# Editing a minibinder against cytochrome C from Chromatiales

Target, cytochrome C from Chromatiales: MRLSMLVILMGLCVLPAQAQPPAPPPDHRQMVEMPELQRELLRQEMQEHLIAYQRILDHLSRGEIAEAGDFAEQTMGVSTMGKHREITQGMGPGRFMPAGMRQMAFTMHETASEFAQVAQEEDMPKALRALHELTSTCVGCHMSFRTR

Starting minibinder: MDEWLEAALEIKDFIKKNGGKITKKQAKELVKKYKKYISDPEFRKFFKRMLLNFPKSVIDLILKA

Computed backbone of the complex, before any changes:
Amino acid sequence: MRLSMLVILMGLCVLPAQAQPPAPPPDHRQMVEMPELQRELLRQEMQEHLIAYQRILDHLSRGEIAEAGDFAEQTMGVSTMGKHREITQGMGPGRFMPAGMRQMAFTMHETASEFAQVAQEEDMPKALRALHELTSTCVGCHMSFRTR
Amino acid sequence: MDEWLEAALEIKDFIKKNGGKITKKQAKELVKKYKKYISDPEFRKFFKRMLLNFPKSVIDLILKA
């Protein structure tokens, strides 16, 4: 007669299933692994590029086409490549990028420098076409890769 | 392209470590080491753009050596 009390004490509480929010859609971007220092440097550079893009548009909106180009070179152009090599002792974020991502990053810097050169012609339609090419490089990489 | 880019970055690093200057002897050594890339007209165009913030005399020491 004491076996019945042991069975009662071992009874599992079965809670009612609670509704869960729908799972987010899958993220098809390639995850890119890199050390925390390089990931933080890349994150900060992406923020700097977004701010720089805002300033480029501000220059263009005022008809300051050559100034927009000069600023693009100083912030995003080929002349900015290797900016993290000293602090990382040659191991910048690019060392940890897949080949496709490295190519897109290289193309972005080249396209920014091409915009800078085109902007010196002070032809707004031509400058906007070159800026569109630069924008396409940003979109291409951000549609393909993630760091988190 | 990675070899091409790395060569340009290595030259840039060397010049930066020397305070933005190089000697004629150092320029000849760089040209000898990177001759494969420096002889390419497209590399020379890219290299000038990458070194935009350095004195033209430094760029000329390498490209005219």
């Amino acid at each position: 007669m004491r076996l019945s009390m042991l069975v009662i004490l071992m009874g599992l509480c079965v809670l009612p299933a609670q509704a869960q929010p729908p799972a987010p859609p899958p993220d098809h971007r390639q995850m890119v692994e890199m050390p925390e220092l390089q990931r933080e440097l890349l994150r900060q550079e992406m923020q700097e590029h977004l701010i720089a893009y805002q300033r480029i548009l501000d220059h263009l909106s005022r008809g300051e086409i050559a100034e927009a180009g000069d600023f693009a070179e100083q912030t995003m152009g080929v002349s900015t490549m290797g900016k993290h090599r000293e602090i990382t002792q040659g191991m910048g974020p690019g060392r940890f990028m897949p080949a496709g991502m490295r190519q897109m990053a290289f193309t972005m810097h080249e396209t920014a420098s091409e915009f800078a050169q085109v902007a010196q012609e002070e032809d707004m339609p031509k400058a906007l076409r070159a800026l569109h090419e630069l924008t396409s490089t940003c979109v291409g990489c951000h549609m393909s890769f993630r760091t988190r | 392209m990675d070899e091409w880019l790395e060569a340009a970055l290595e030259i840039k690093d060397f010049i930066k470590k020397n305070g933005g200057k190089i000697t004629k002897k150092q320029a000849k050594e760089l040209v000898k080491k990177y001759k494969k890339y420096i002889s390419d007209p497209e590399f020379r165009k890219f290299f000038k753009r990458m070194l935009l913030n350095f004195p033209k005399s430094v760029i000329d020491l390498i490209l005219k050596a």

All structures here are computed rather than measured, so read every effect on binding as a prediction.

## 1. Tryptophan in place of Met50

The binder's Met50, on its third helix, rests against the target's Met81. With tryptophan there, the binder is predicted to bind far worse than the starting design, which remains the running best. No reliable bound arrangement emerges, perhaps because the rigid indole cannot fit where a flexible methionine does.

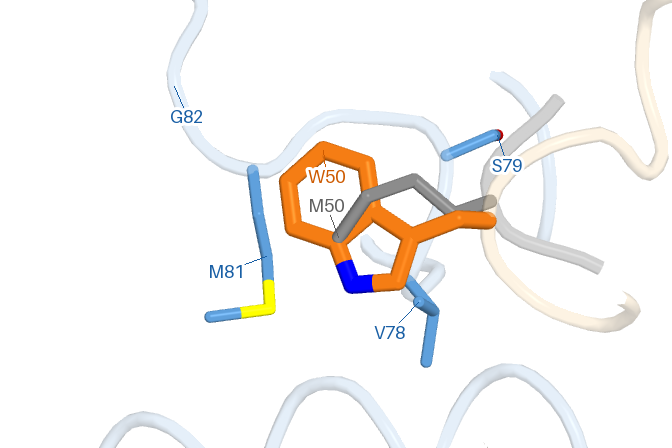
Tryptophan (orange) in place of Met50 (gray), with the target's Val78, Ser79, Met81 and Gly82 in blue. The close-ups each come from a single predicted structure, whose polar contacts are dashed; the discussion ignores those that don't recur across predictions.

## 2. Tyrosine in place of Met50

Here the same methionine, next to the target's Met81, becomes tyrosine. The short version: much worse predicted binding. The binder's placement is uncertain, as with tryptophan, suggesting too little room for an aromatic ring.

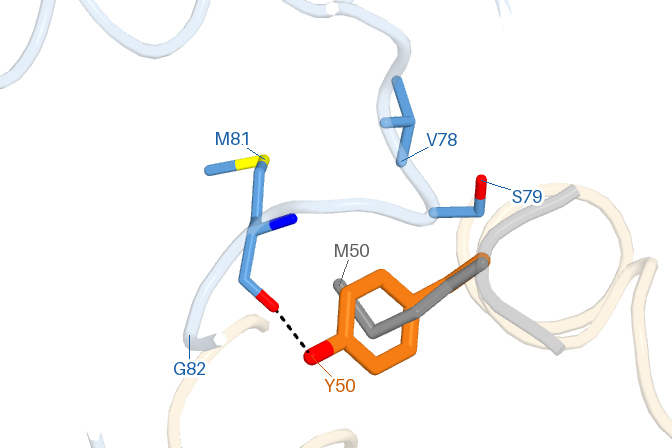
Tyrosine in place of Met50, with the target's Val78, Ser79, Met81 and Gly82.

## 3. Asparagine in place of Leu9

Leu9, on the binder's first helix, lies against the target's Met81 and Arg85. Predicted binding by the asparagine variant trails the running best. Asn9 keeps Arg85 but loses Met81, and the binder's Leu5 slips off the target's Phe106. A small polar amide is presumably a poor cover for methionine.

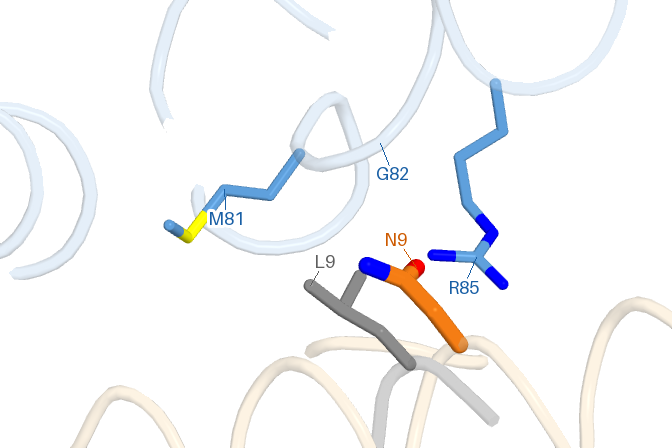
Asparagine in place of Leu9, with the target's Met81, Gly82 and Arg85.

## 4. Asparagine in place of both Leu5 and Met50

The binder's Leu5 touches the target's Met81 and Phe106, while Met50 meets Met81 from another helix. If both become asparagine, binding is expected to be far poorer. No dependable complex forms in the model. Losing hydrophobic cover around Met81 is a plausible cause, though neither edit is tested alone.

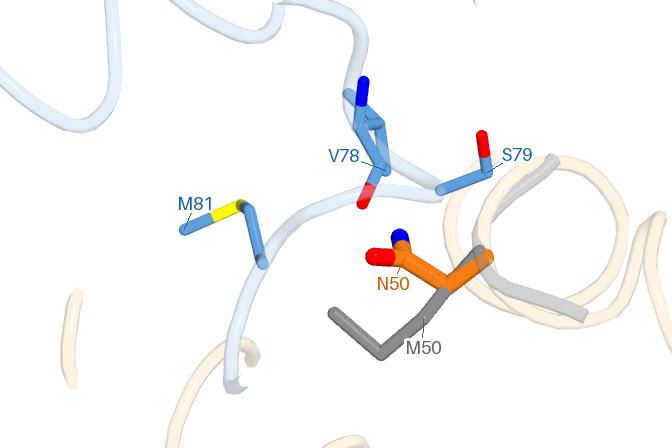
Asparagine in place of Met50, overlaid on the earlier design's pose, with the target's Val78, Ser79 and Met81.

## 5. Glutamate in place of Asp2

The binder's Asp2 forms a salt bridge with the target's Arg102. Carrying glutamate instead, the binder roughly matches the running best in predicted binding, and the edit is dropped. Glu2 keeps the bridge and also leans against the arginine, so charge seems to matter more than length.

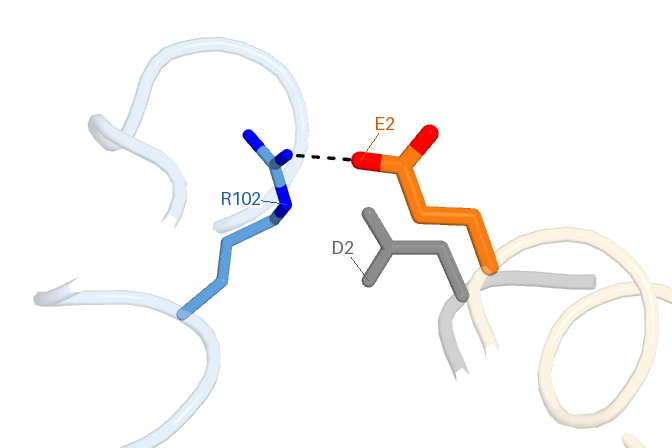
Glutamate in place of Asp2, with the target's Arg102.

## 6. Glutamine in place of Met1, isoleucine in place of Leu5

At the binder's tip, Met1 touches the target's Phe106, and Leu5 touches both Phe106 and Met81. This variant is predicted to bind better, and it becomes the running best. Gln1 makes no lasting contact, while Ile5 keeps leucine's partners. Isoleucine's branching may fit more snugly, but the contacts neither explain the gain nor show which edit supplies it.

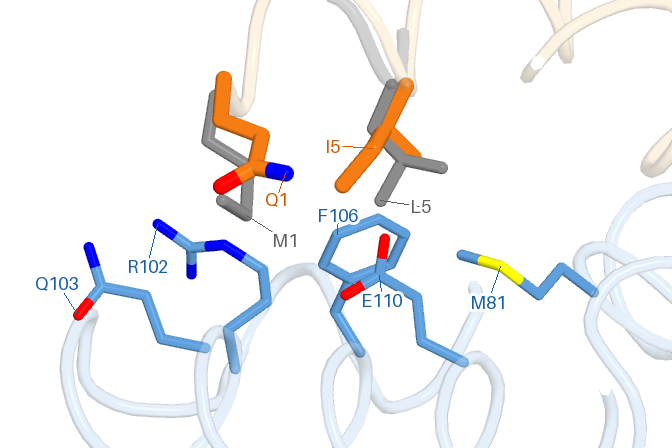
Isoleucine in place of Leu5 and glutamine in place of Met1, with the target's Met81, Arg102, Gln103, Phe106 and Glu110.

## 7. Leucine in place of Met50

The binder's Met50 still sits against the target's Met81. For leucine here, the short version is better predicted binding, and the edit joins the running best. Leu50 holds Met81 and also reaches the target's Val78. A compact, branched hydrocarbon apparently fills this space more fully than methionine, without the bulk of a ring.

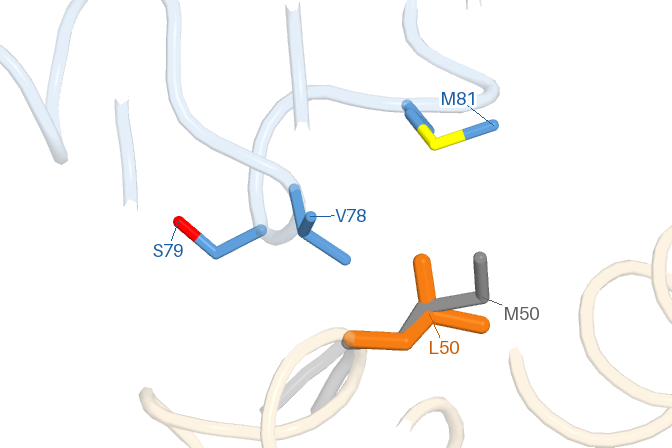
Leucine in place of Met50, with the target's Val78, Ser79 and Met81.

## 8. Histidine in place of Lys12, aspartate in place of Asn53

The binder's Lys12 hydrogen-bonds to the target backbone at Ser79 and Met81, and its loop residue Asn53 just grazes Ser79. Modelled binding by this variant falls far behind the running best.

Neither new residue holds a contact. The binder's Trp4 gains contact with the target's Phe106, but Gln1 loses its touch there and Leu50 leaves the target's Val78. Histidine may be too short to reach the backbone carbonyls, although Asp53 could share the blame.

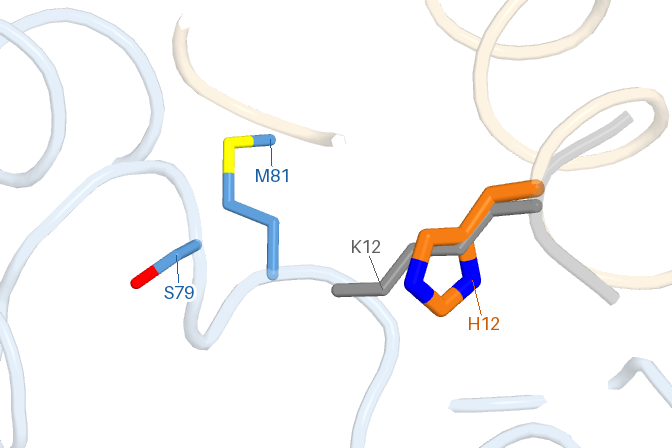
Histidine in place of Lys12, with the target's Ser79 and Met81.

## 9. Histidine in place of Glu6, alanine in place of Asp13

Both of these first-helix acids form salt bridges with the target's Arg85, and Asp13 also lies against its side chain. With both edits made, binding is expected to be much poorer. The model cannot place the binder with confidence. I suspect Arg85 needs a negative partner, but the two losses cannot be separated.

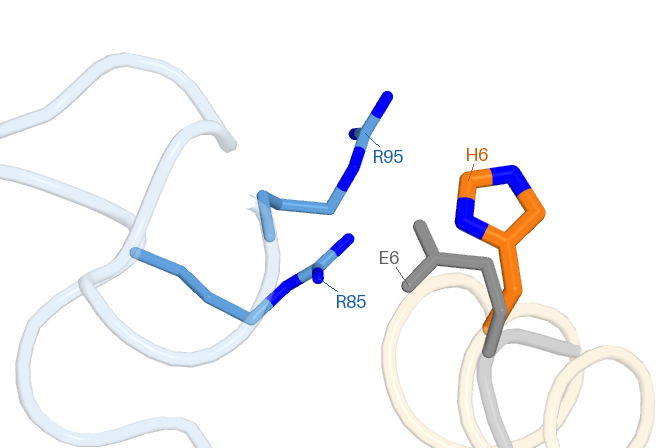
Histidine in place of Glu6, overlaid on the earlier design's pose, with the target's Arg85 and Arg95.

## 10. Glutamate in place of Leu50

The binder's Leu50 nestles against the target's Val78 and Met81. Carrying glutamate there, the binder is predicted to underperform the running best by a wide margin. No convincing complex results, probably because burying a carboxylate among nonpolar side chains strips its water without offering a countercharge.

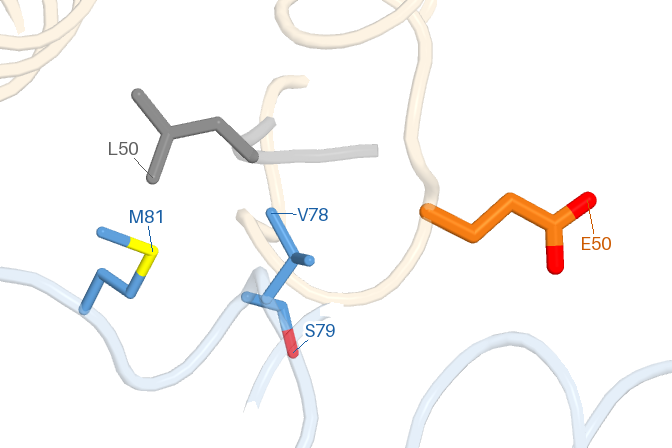
Glutamate in place of Leu50, overlaid on the earlier design's pose, with the target's Val78, Ser79 and Met81.

## 11. Arginine in place of Lys48

Lys48, on the binder's third helix, has no consistent contact with the target. The arginine variant is predicted to bind about equally and is not kept. Arg48 also stays clear, so the edit merely exchanges positive side chains outside the interface.

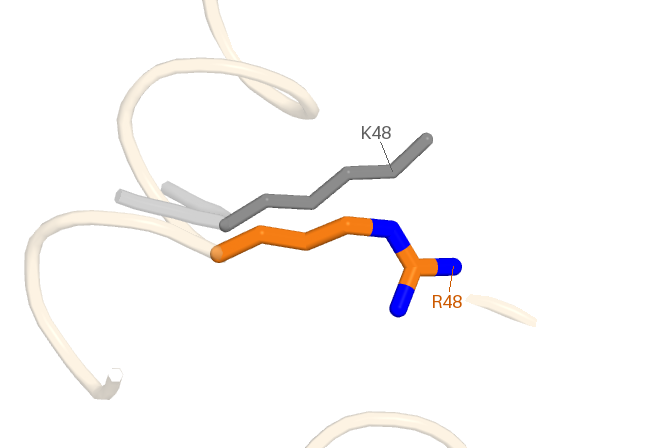
Arginine in place of Lys48, with no target residue near enough to draw.

## 12. Lysine in place of Leu52

The binder's Leu52, in a loop, rests on the target's Glu73. In short, lysine brings little predicted change, and leucine stays. Lys52 lies against Glu73 without forming a salt bridge, suggesting that its hydrocarbon stem simply stands in for leucine.

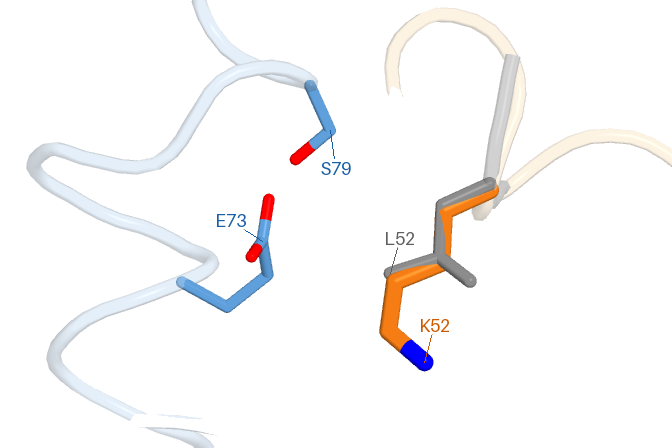
Lysine in place of Leu52, with the target's Glu73 and Ser79.

## 13. Threonine in place of Glu6, asparagine in place of Leu9

The binder's Glu6 pairs with the target's Arg85, and Leu9 covers Met81 and Arg85. Computed binding by the double variant lags far behind the running best.

Thr6 hydrogen-bonds to the target's Arg95, while Asn9 lies against Arg85 and hydrogen-bonds to it and to the Met81 backbone. The binder's Ile5 picks up Met81, but its Lys12 and Arg49 lose their hydrogen bonds to the target's Met81 and Gln117 respectively. The binder's Lys16 also comes close to the like-charged Arg85. The new bonds apparently cannot repay the lost salt bridge and hydrophobic packing.

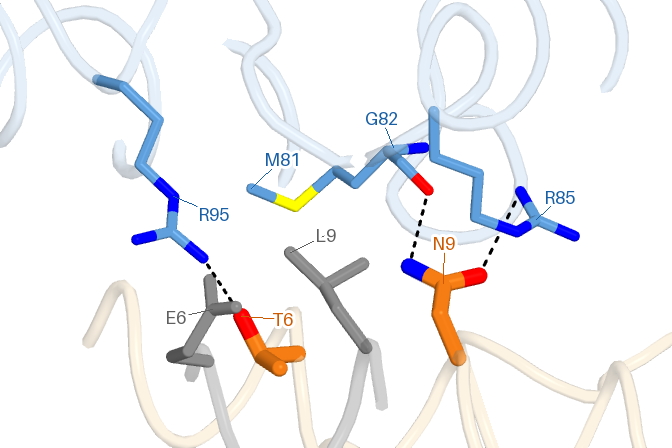
Asparagine in place of Leu9 and threonine in place of Glu6, with the target's Met81, Gly82, Arg85 and Arg95.

## 14. Glycine in place of Ala8

Ala8 sits in the binder's first helix with no regular target contact. If it becomes glycine, binding is expected to be better, and this design takes over as the running best. Gly8 makes no steady contact either, so the contacts leave the gain unexplained. Glycine usually destabilizes a helix, though losing the methyl might let this one settle differently.

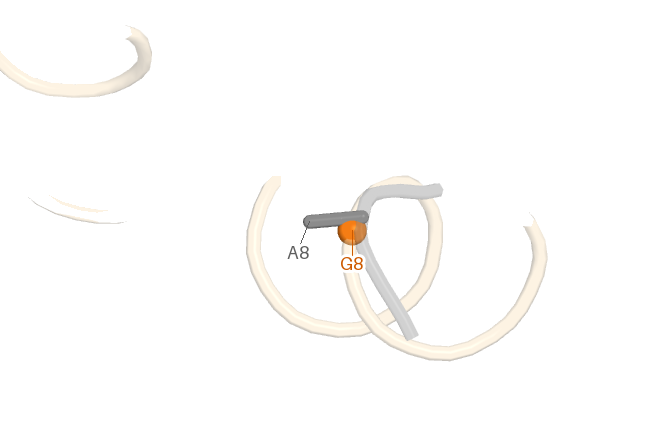
Glycine in place of Ala8, with no target residue near enough to draw.

## 15. Arginine in place of Lys48, alanine in place of Leu61

Neither Lys48 nor Leu61, on the binder's fourth helix, engages the target. Carrying both edits, the binder about matches the running best in modelled binding, and neither is retained. Both new side chains remain off the interface, which presumably explains the indifference.

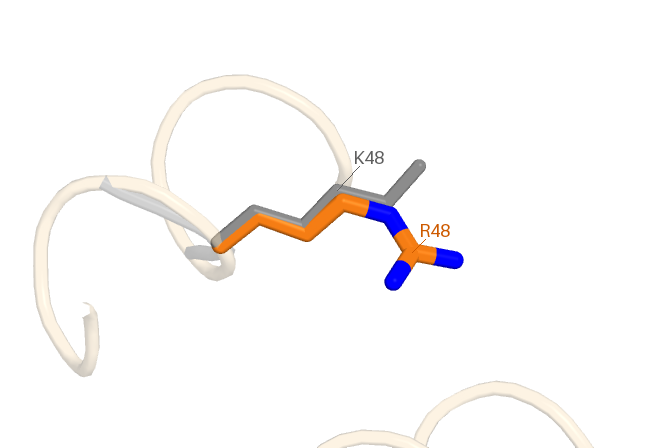
Arginine in place of Lys48, with no target residue within drawing range.

## 16. Arginine in place of Lys48

The binder's Lys48, still without a target partner, is now edited alone on the Gly8 background. This variant is expected to bind about equally, so lysine stays. Arg48 again finds no lasting contact, and either base seems to serve.

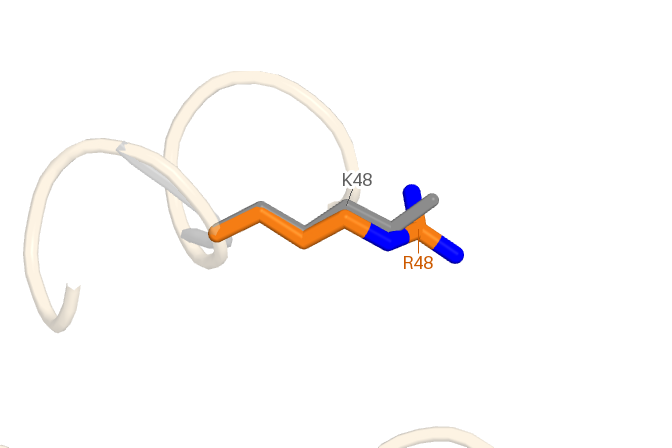
Arginine in place of Lys48, with no target residue close enough to show.

## 17. Aspartate in place of Glu6, tyrosine in place of Phe46

The binder's Glu6 forms salt bridges with the target's Arg85 and Arg95, while Phe46, on the third helix, sits against Val78, Met81 and Phe106. The short version for this pair: little predicted change, and neither edit is adopted. Asp6 keeps Arg95 and trades Arg85 for the target's Arg102, and Tyr46 retains phenylalanine's partners. Preserving both the charge and the ring seems sufficient.

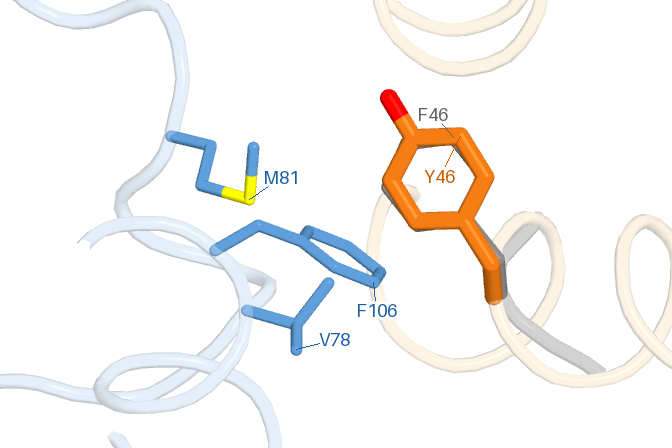
Tyrosine in place of Phe46, with the target's Val78, Met81 and Phe106.

## 18. Histidine in place of Gln1, threonine in place of Arg49

The binder's Gln1 only brushes the target's Gln103 and Phe106. Its Arg49 lies along Val78 and Ser113, forms a salt bridge with Glu114 and hydrogen-bonds to Gln117. Predicted binding by this variant trails the running best, so both edits are dropped. His1 skims Gln103, and Thr49 keeps only Val78. Losing arginine's reach and charge is the likelier cause, though it is not isolated.

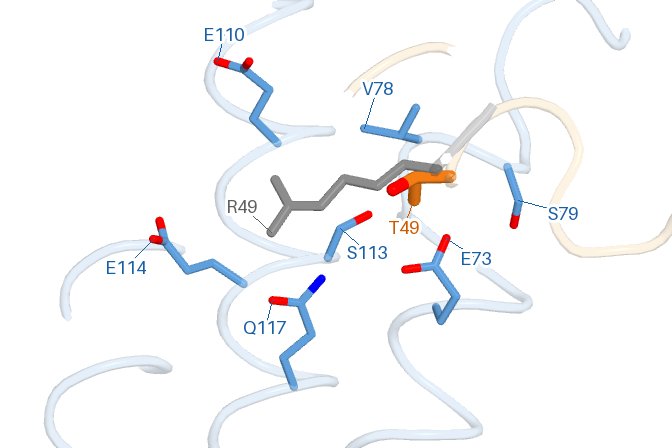
Threonine in place of Arg49, with the target's Glu73, Val78, Ser79, Glu110, Ser113, Glu114 and Gln117.

## What the predictions favor

The best overall is design 14, which carries Gln1, Ile5, Gly8 and Leu50. Its interface is modelled with confidence, and it is predicted to bind far better than the start.

Final sequence: QDEWIEAGLEIKDFIKKNGGKITKKQAKELVKKYKKYISDPEFRKFFKRLLLNFPKSVIDLILKA

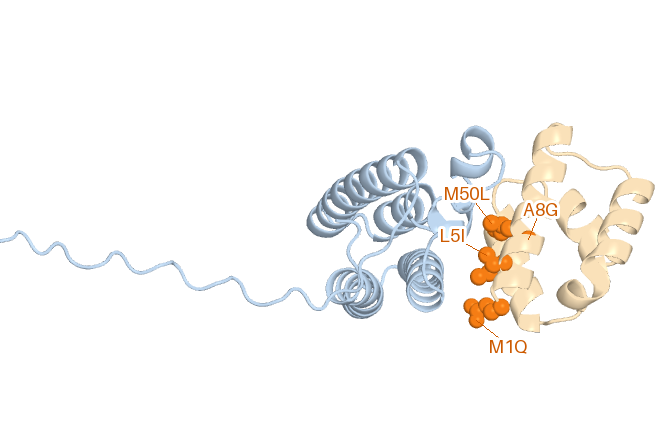
The final complex, with the target in pale blue, the binder in pale orange and side chains that differ from the start as orange spheres.

The predictions favor hydrophobic cover for the target's Val78, Met81 and Phe106. In the final binder, Trp4 and Ile5 rest on Phe106, Leu9 on Met81 and Leu50 on Val78, while the ring of Phe46 spans the patch. Position 50 is the most clearly selective, with leucine preferred to methionine.

Around that patch, they favor complementary charges. Acids at binder positions 2, 6 and 13 meet the target's Arg102, Arg95 and Arg85. The long, basic Lys12 reaches the target backbone at Ser79 and Met81, and Arg49 reaches Glu114 and Gln117. Binder positions 48 and 52 tolerate the swaps tried, and glycine is favored at 8 for reasons the contacts do not reveal.

The changes to avoid are an aromatic ring or an acid at binder position 50 and asparagine at 9. On the weaker evidence of paired edits, the predictions also discourage asparagine at 5 and 50, neutralizing the acids that face Arg85, and shortening Lys12 or Arg49.